A minibinder against a Burkholderia GntR-family regulator

The target was a GntR-family transcriptional regulator from Burkholderia, possibly a single domain of it: MQAHIETMVGRASESRAPRLAQDWRPDFARIRGHVARAIADQIEEAIRAGVFRPGDRLPSQQAIADSLGFHPNTVHAAFREVARRGLIKGFAGRGTLVLDHSLS

The starting design was a 77-residue minibinder: SRTLRRLFRLFRRLARRERDPGVRREVIRRAERIYRLAERAGKSGEEFLEQLLDELEASGVNFSPEEIEALRRVAAQ

Backbone model:
């Protein structure tokens, strides 16, 4: 059981960025074109870069919307797109989690 | 920048016509946040306007074609 938990985390927690994954936010300066797609692309980039590991929880849609100033519907659309890409899934009572995506 | 400030002020003036006070306040608050971020990021007037139009669409607030054109003229300056 304990070994399973450590495998799900991936990288050691002390080797992650100085802030928790929950502190990650999209970079407004890099949003160009269709906003929801740009947000989705940045979430995927963060997942592939190891900011979020399988089993990690994304920041809430509301927290992201507040950070960027966009309507929550825009962020919801971005989350739907990342889910369509197979990278995340919503779980009742657990928020939105990163899936095991053994891809490069 | 002067273009971003003029765009935000024009957008805010148009948004004040929205009858629902909760929707009006929220749209203006979001536009102000987007404006501050756009200033820090050095966005062009056209980039900033596209983000404002996305906000309108997401909020369900409608501007007339003439109002949108006025915004586009300011954005191109």
């Amino acid at each position: 059981m304990q070994a399973h938990i450590e495998t799900m985390v991936g990288r050691a927690s002390e080797s992650r960025a100085p802030r928790l994954a929950q502190d990650w936010r999209p970079d407004f300066a890099r949003i160009r074109g269709h906003v929801a797609r740009a947000i989705a692309d940045q979430i995927e980039e963060a997942i592939r870069a190891g900011v979020f590991r399988p089993g990690d929880r994304l920041p809430s849609q509301q927290a992201i919307a507040d950070s960027l100033g966009f309507h929550p519907n825009t962020v919801h659309a971005a989350f739907r797109e990342v889910a369509r890409r197979g990278l995340i899934k919503g779980f009742a009572g657990r928020g939105t989690l990163v899936l095991d995506h053994s891809l490069s | 920048s002067r273009t971003l400030r003029r765009l935000f002020r024009l957008f805010r003036r148009l948004a004040r016509r929205e009858r629902d006070p909760g929707v009006r306040r929220e749209v203006i608050r979001r536009a102000e946040r987007i404006y501050r971020l756009a200033e820090r990021a050095g966005k062009s007037g056209e980039e900033f306007l596209e983000q404002l139009l996305d906000e309108l669409e997401a909020s369900g607030v409608n501007f007339s074609p003439e109002e949108i054109e006025a915004l586009r003229r300011v954005a191109a300056q």

The site comprised two stretches of the target, Phe28 to Val35 and Asp66 to Thr74, much of them loop. The binder's second helix laid Arg30, Arg33, Ile34, Leu37 and Ala41 across this surface. Lys43 reached it from the following loop, and the third helix contributed Gln51, Glu55 and Ala58. Nothing was measured: all structures and effects on binding were computed.

The first variant, Lys43Glu, rendered the binder less sticky toward the target in the prediction. The binder's lysine had rested against target Phe28 and hydrogen-bonded to the backbone of Phe28 and Ile31. With glutamate, the binder could not be placed reliably. A carboxylate cannot donate a hydrogen bond to a backbone carbonyl, which may explain the loss. The starting design remained the best design so far.

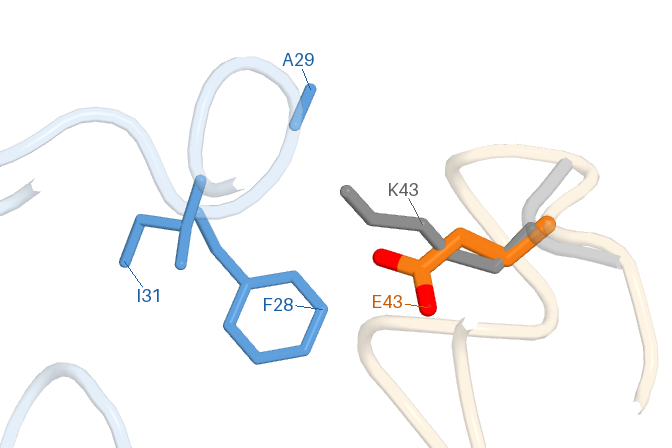
Lys43Glu laid onto the earlier design's pose, with the old side chain gray, the new one orange, and target Phe28, Ala29 and Ile31 blue. The close-ups each come from a single predicted structure, whose polar contacts are dashed; a bond that most other predictions lack is treated as absent in the text.

Where Arg30Gln was made, the binder's predicted affinity slipped. Arg30, on the second helix, had lain against target Gly69 and His71, whereas the variant had no dependable bound position. Glutamine is shorter and uncharged, so it may have covered this loop less well. The edit was dropped.

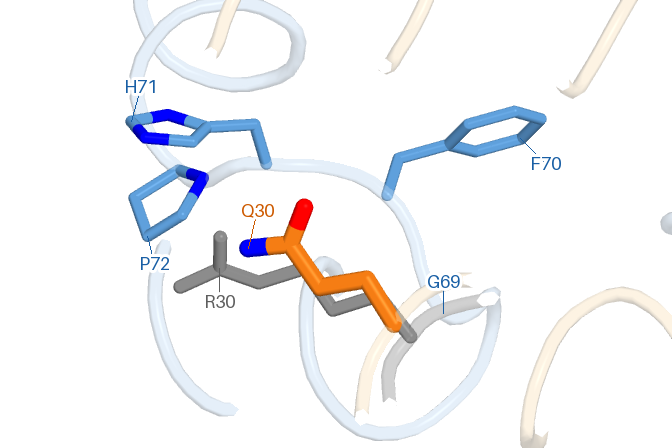
Arg30Gln beside target Gly69, Phe70, His71 and Pro72.

Predicted binding with Arg30Leu worsened relative to the start. Leucine offered a nonpolar surface to target Gly69 and His71, but no clear binding mode emerged. Hydrophobicity alone apparently could not replace arginine's reach or charge.

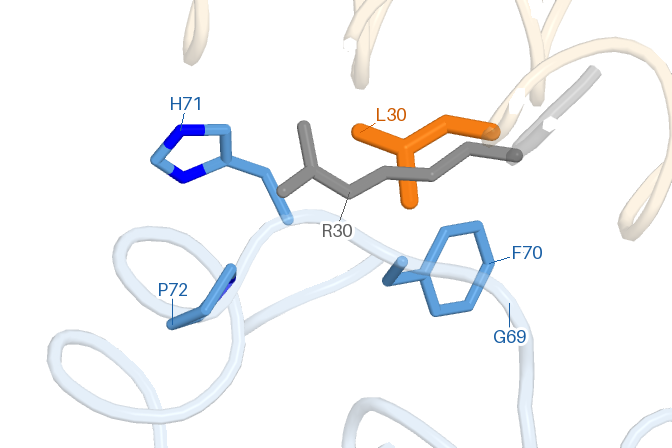
Arg30Leu with target residues Gly69 to Pro72.

Ile34Val left the starting binder less sticky in the model. Ile34 had sat in the middle of the interface, touching target Phe28, Gly69 and Phe70 and so bridging both stretches of the site. Valine keeps the branching but is a carbon shorter, and perhaps could not span that gap. Its own contacts were uncertain.

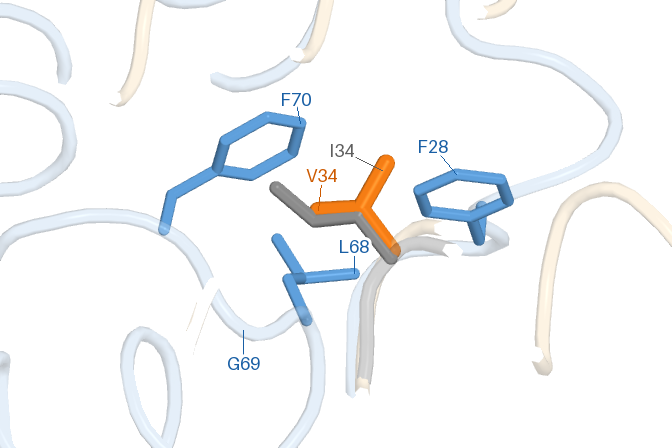
Ile34Val laid onto the earlier pose, near target Phe28, Leu68, Gly69 and Phe70.

With Glu55Arg, computed affinity fell below that of the start. The glutamate, on the binder's third helix, had leaned on target His71 and hydrogen-bonded to its backbone. Arginine gave no trustworthy complex. Its side chain donates hydrogen bonds where glutamate accepts them, so it probably could not serve the same backbone group.

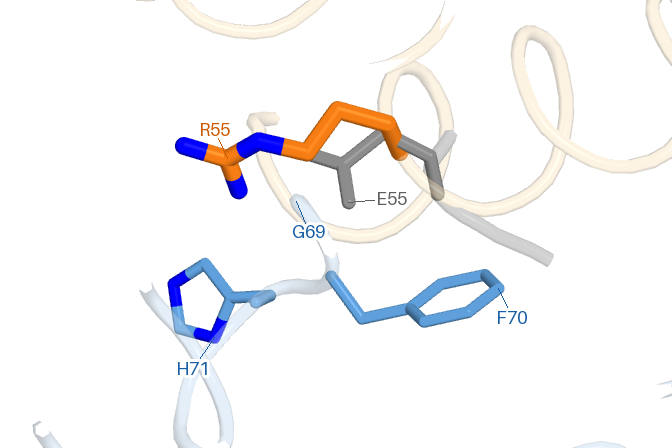
Glu55Arg beside target Gly69, Phe70 and His71.

Modelled binding with Lys43Phe was weaker than at the start. A phenyl ring might in principle pack against target Phe28, but it has no polar group to replace lysine's bonds to the target backbone. That explanation remained an inference, since the variant's placement was unresolved.

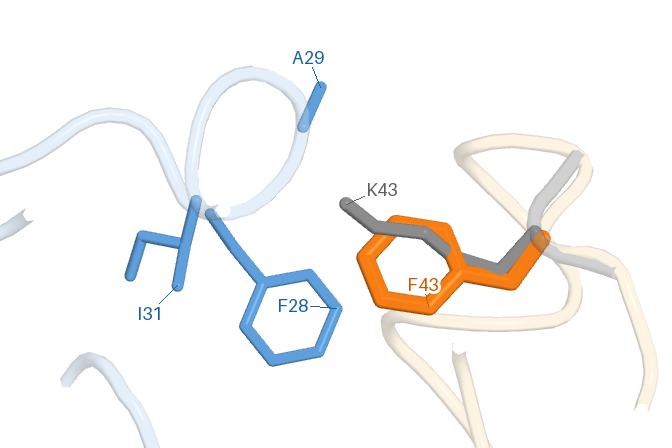
Lys43Phe laid onto the earlier pose, near target Phe28, Ala29 and Ile31.

Ile34Leu was predicted to make the starting binder less sticky. Leucine matches isoleucine in size but branches one carbon farther out, and it yielded no settled fit against target Phe28 and Phe70. Together with the valine result, this suggested that shape mattered here as well as volume.

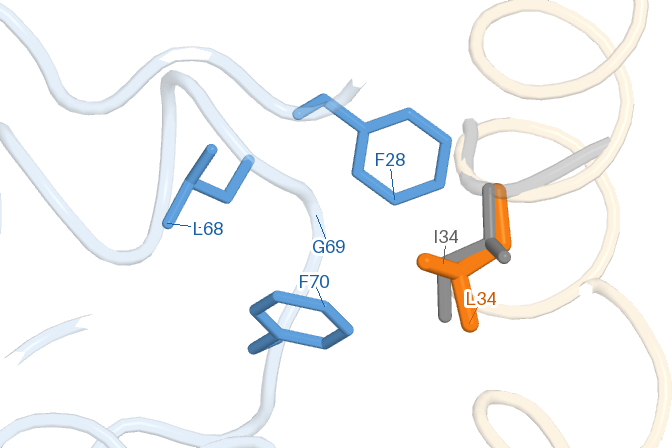
Ile34Leu among target Phe28, Leu68, Gly69 and Phe70.

Where Glu47Lys was introduced into the starting design, expected affinity declined. Glu47, on the third helix, had only grazed target Arg32, and the lysine variant could not be positioned with confidence. So marginal a contact explained little, although bringing a positive charge near an arginine could have turned attraction into repulsion.

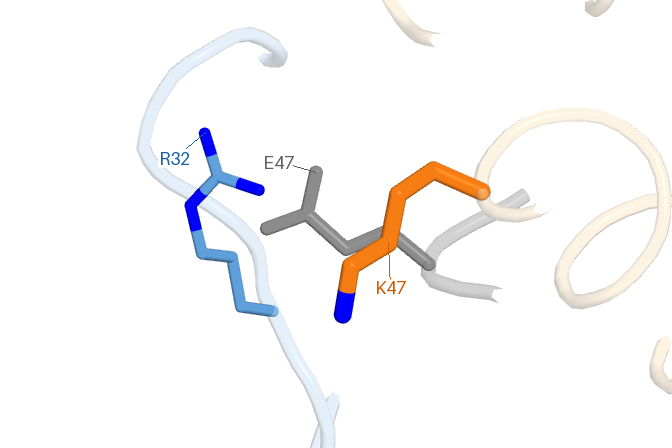
Glu47Lys with target Arg32.

Binding with Arg33His worsened in the prediction, again relative to the start. The binder's arginine had hydrogen-bonded to the backbone of target Ser67 and lain against Gly69. The shorter, stiffer histidine may not have reached that backbone, though no reliable structure showed where it went.

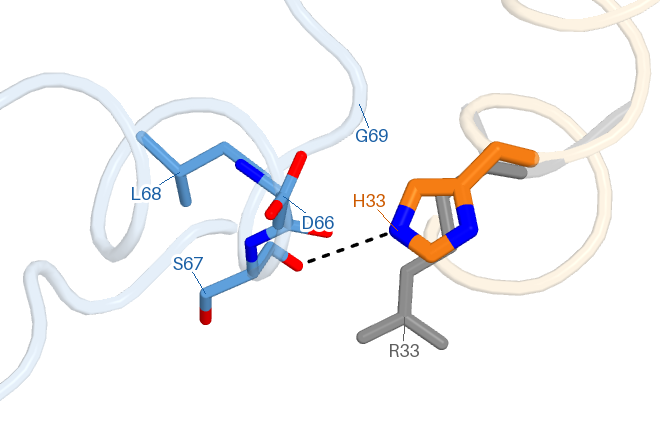
Arg33His beside target Asp66, Ser67, Leu68 and Gly69.

Lys43Tyr rendered the modelled binder less sticky than the start and left its docking in doubt. Unlike phenylalanine, tyrosine can donate a hydrogen bond. Its hydroxyl sits at the far end of a large rigid ring, however, and was perhaps poorly placed for the backbone of target Phe28 and Ile31.

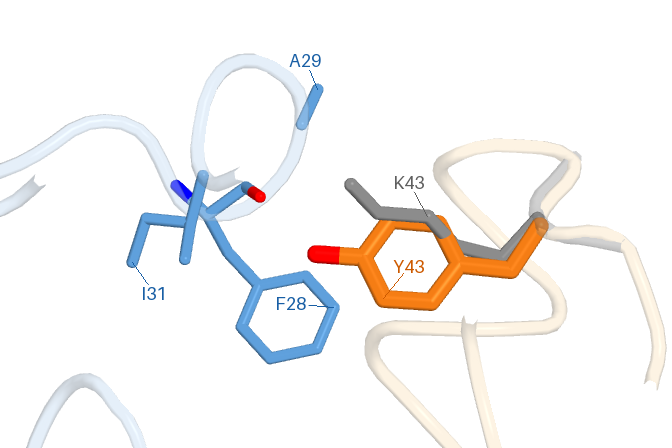
Lys43Tyr laid onto the earlier pose, with target Phe28, Ala29 and Ile31.

With Arg30Ala, the starting binder's predicted affinity dropped. Alanine removed most of the side chain that had covered target Gly69 and His71, and no convincing complex remained. Glutamine, leucine and alanine all sacrificed both length and charge, so these variants could not separate the two.

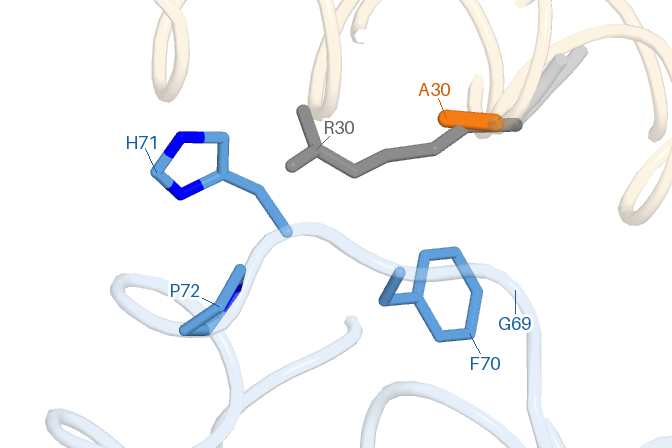
Arg30Ala near target Gly69, Phe70, His71 and Pro72.

Computed binding with Leu37Phe weakened. The binder's leucine had fitted against target Phe28 and Leu68. A broad, flat ring may have crowded that space, although the new arrangement was too uncertain to tell. The starting design was still the best design so far.

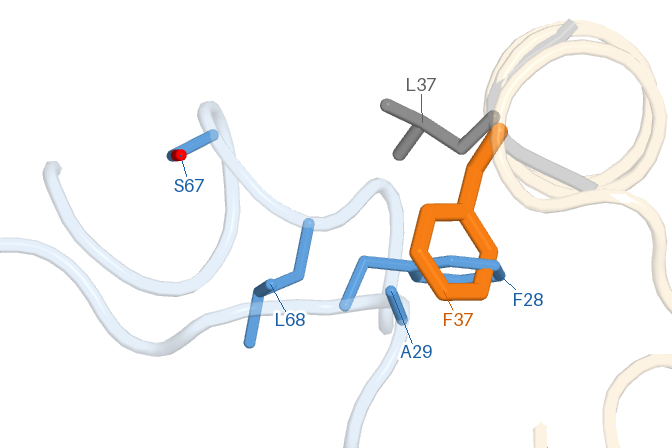
Leu37Phe laid onto the earlier pose, near target Phe28, Ala29, Ser67 and Leu68.

Gln51Leu rendered the binder far stickier toward the target in the prediction. On the third helix, glutamine had touched only target Phe28, while leucine packed against Phe28, Ile31 and Phe70. Burying a polar amide among such residues is costly, and leucine probably completed a hydrophobic cluster instead. Elsewhere, binder Ala38 and Ala41 gained contact with Phe28, and binder Asp54 formed a hydrogen bond to the backbone of target Val35, while Lys43 lost its bond to the Phe28 backbone. This variant became the best design so far.

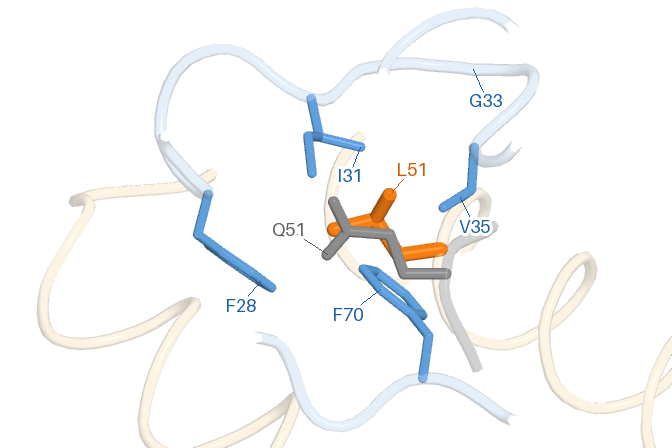
Gln51Leu among target Phe28, Ile31, Gly33, Val35 and Phe70.

Where Glu55Asp was added to that design, predicted affinity climbed. Aspartate kept the hydrogen bond to the backbone of target His71 but gave up glutamate's packing against that residue, and binder Asp54 lost its bond to target Val35. The contacts alone therefore did not explain the gain. Possibly the shorter acid held the same bond with less flexibility to lose, and a need for an acceptor would also fit the arginine result. Gln51Leu/Glu55Asp was carried forward as the best design so far.

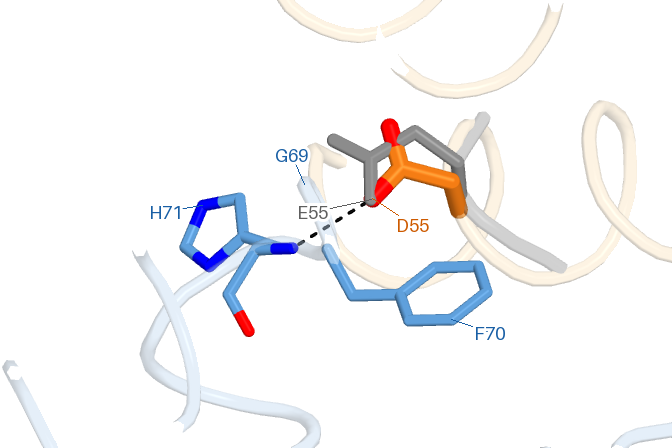
Glu55Asp beside target Gly69, Phe70 and His71.

Predicted binding with Val27Ala held at about the same level. Neither side chain at this position on the binder's second helix made lasting contact with the target, so trimming it presumably cost the interface little. The edit was not kept.

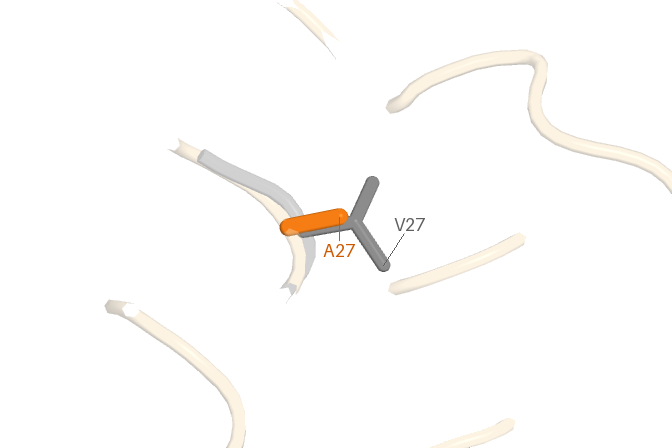
Val27Ala, with no target residue near enough to be drawn.

Ala38Gly left the modelled binder about as sticky as the best design so far. The binder's alanine had rested on target Phe28, which glycine only brushed. The methyl group seemed dispensable, perhaps because larger binder side chains already surrounded that ring. Alanine was retained.

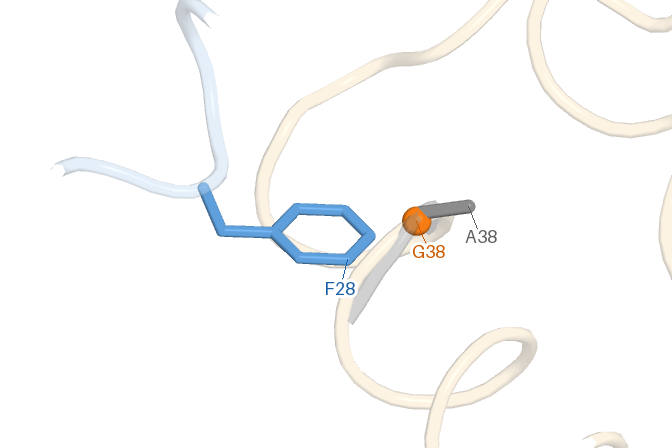
Ala38Gly beside target Phe28.

Where Lys43His was made, computed affinity was roughly preserved. Like lysine, histidine lay against target Phe28 and Ala29 and hydrogen-bonded to the backbone of Ile31. Lysine's bond to the Ala29 backbone disappeared, as did the contact of binder Ala41 with Phe28, but removing a positive charge near target Arg32 may have compensated. Glutamate, phenylalanine and tyrosine had been tried on the starting design, so the tolerance of histidine could have reflected either its compact polar ring or the changed background. Lysine stayed.

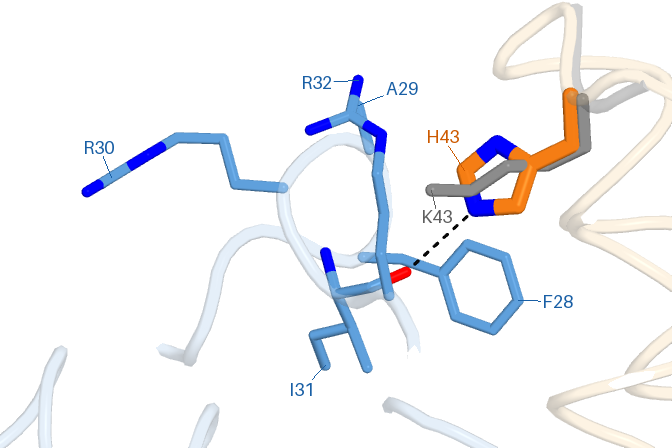
Lys43His with target Phe28, Ala29, Arg30, Ile31 and Arg32.

The best design overall was Gln51Leu/Glu55Asp, which had a confidently modelled interface and was predicted to bind far better than the start: SRTLRRLFRLFRRLARRERDPGVRREVIRRAERIYRLAERAGKSGEEFLELLLDDLEASGVNFSPEEIEALRRVAAQ

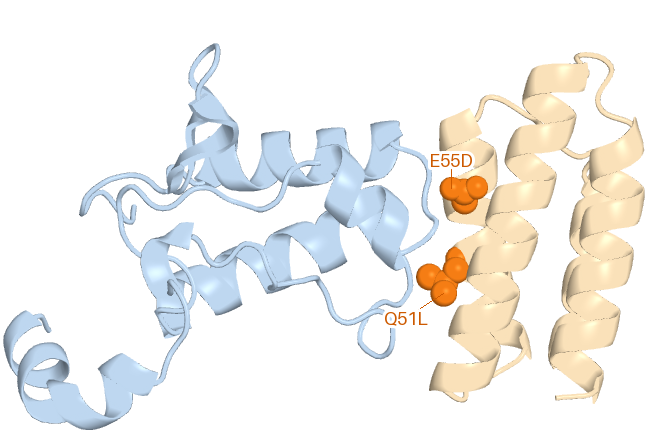
The final complex, with the target pale blue, the binder pale orange, and the side chains changed by Gln51Leu/Glu55Asp as orange spheres.

The predictions favored a binder that gathered aliphatic side chains around target Phe28, Ile31, Leu68 and Phe70. Leucine at binder position 51 brought the largest gain, working beside isoleucine at 34 and leucine at 37. Around that core, they favored polar groups that met the target's backbone: an acid at 55, preferably aspartate, for His71; arginine at 33, which in the final design reached Asp66; and lysine or histidine at 43 for Ile31. Arginine was also preferred at binder position 30, where it finally lay against target Phe70 and His71, while positions 27 and 38 tolerated smaller residues.

The changes to avoid, all judged on the starting design, were shortening or reshaping the binder's Ile34, enlarging Leu37 to phenylalanine, replacing Arg30 or Arg33 with shorter side chains, placing positive charge at 47 or 55, and putting glutamate or a large aromatic ring at 43.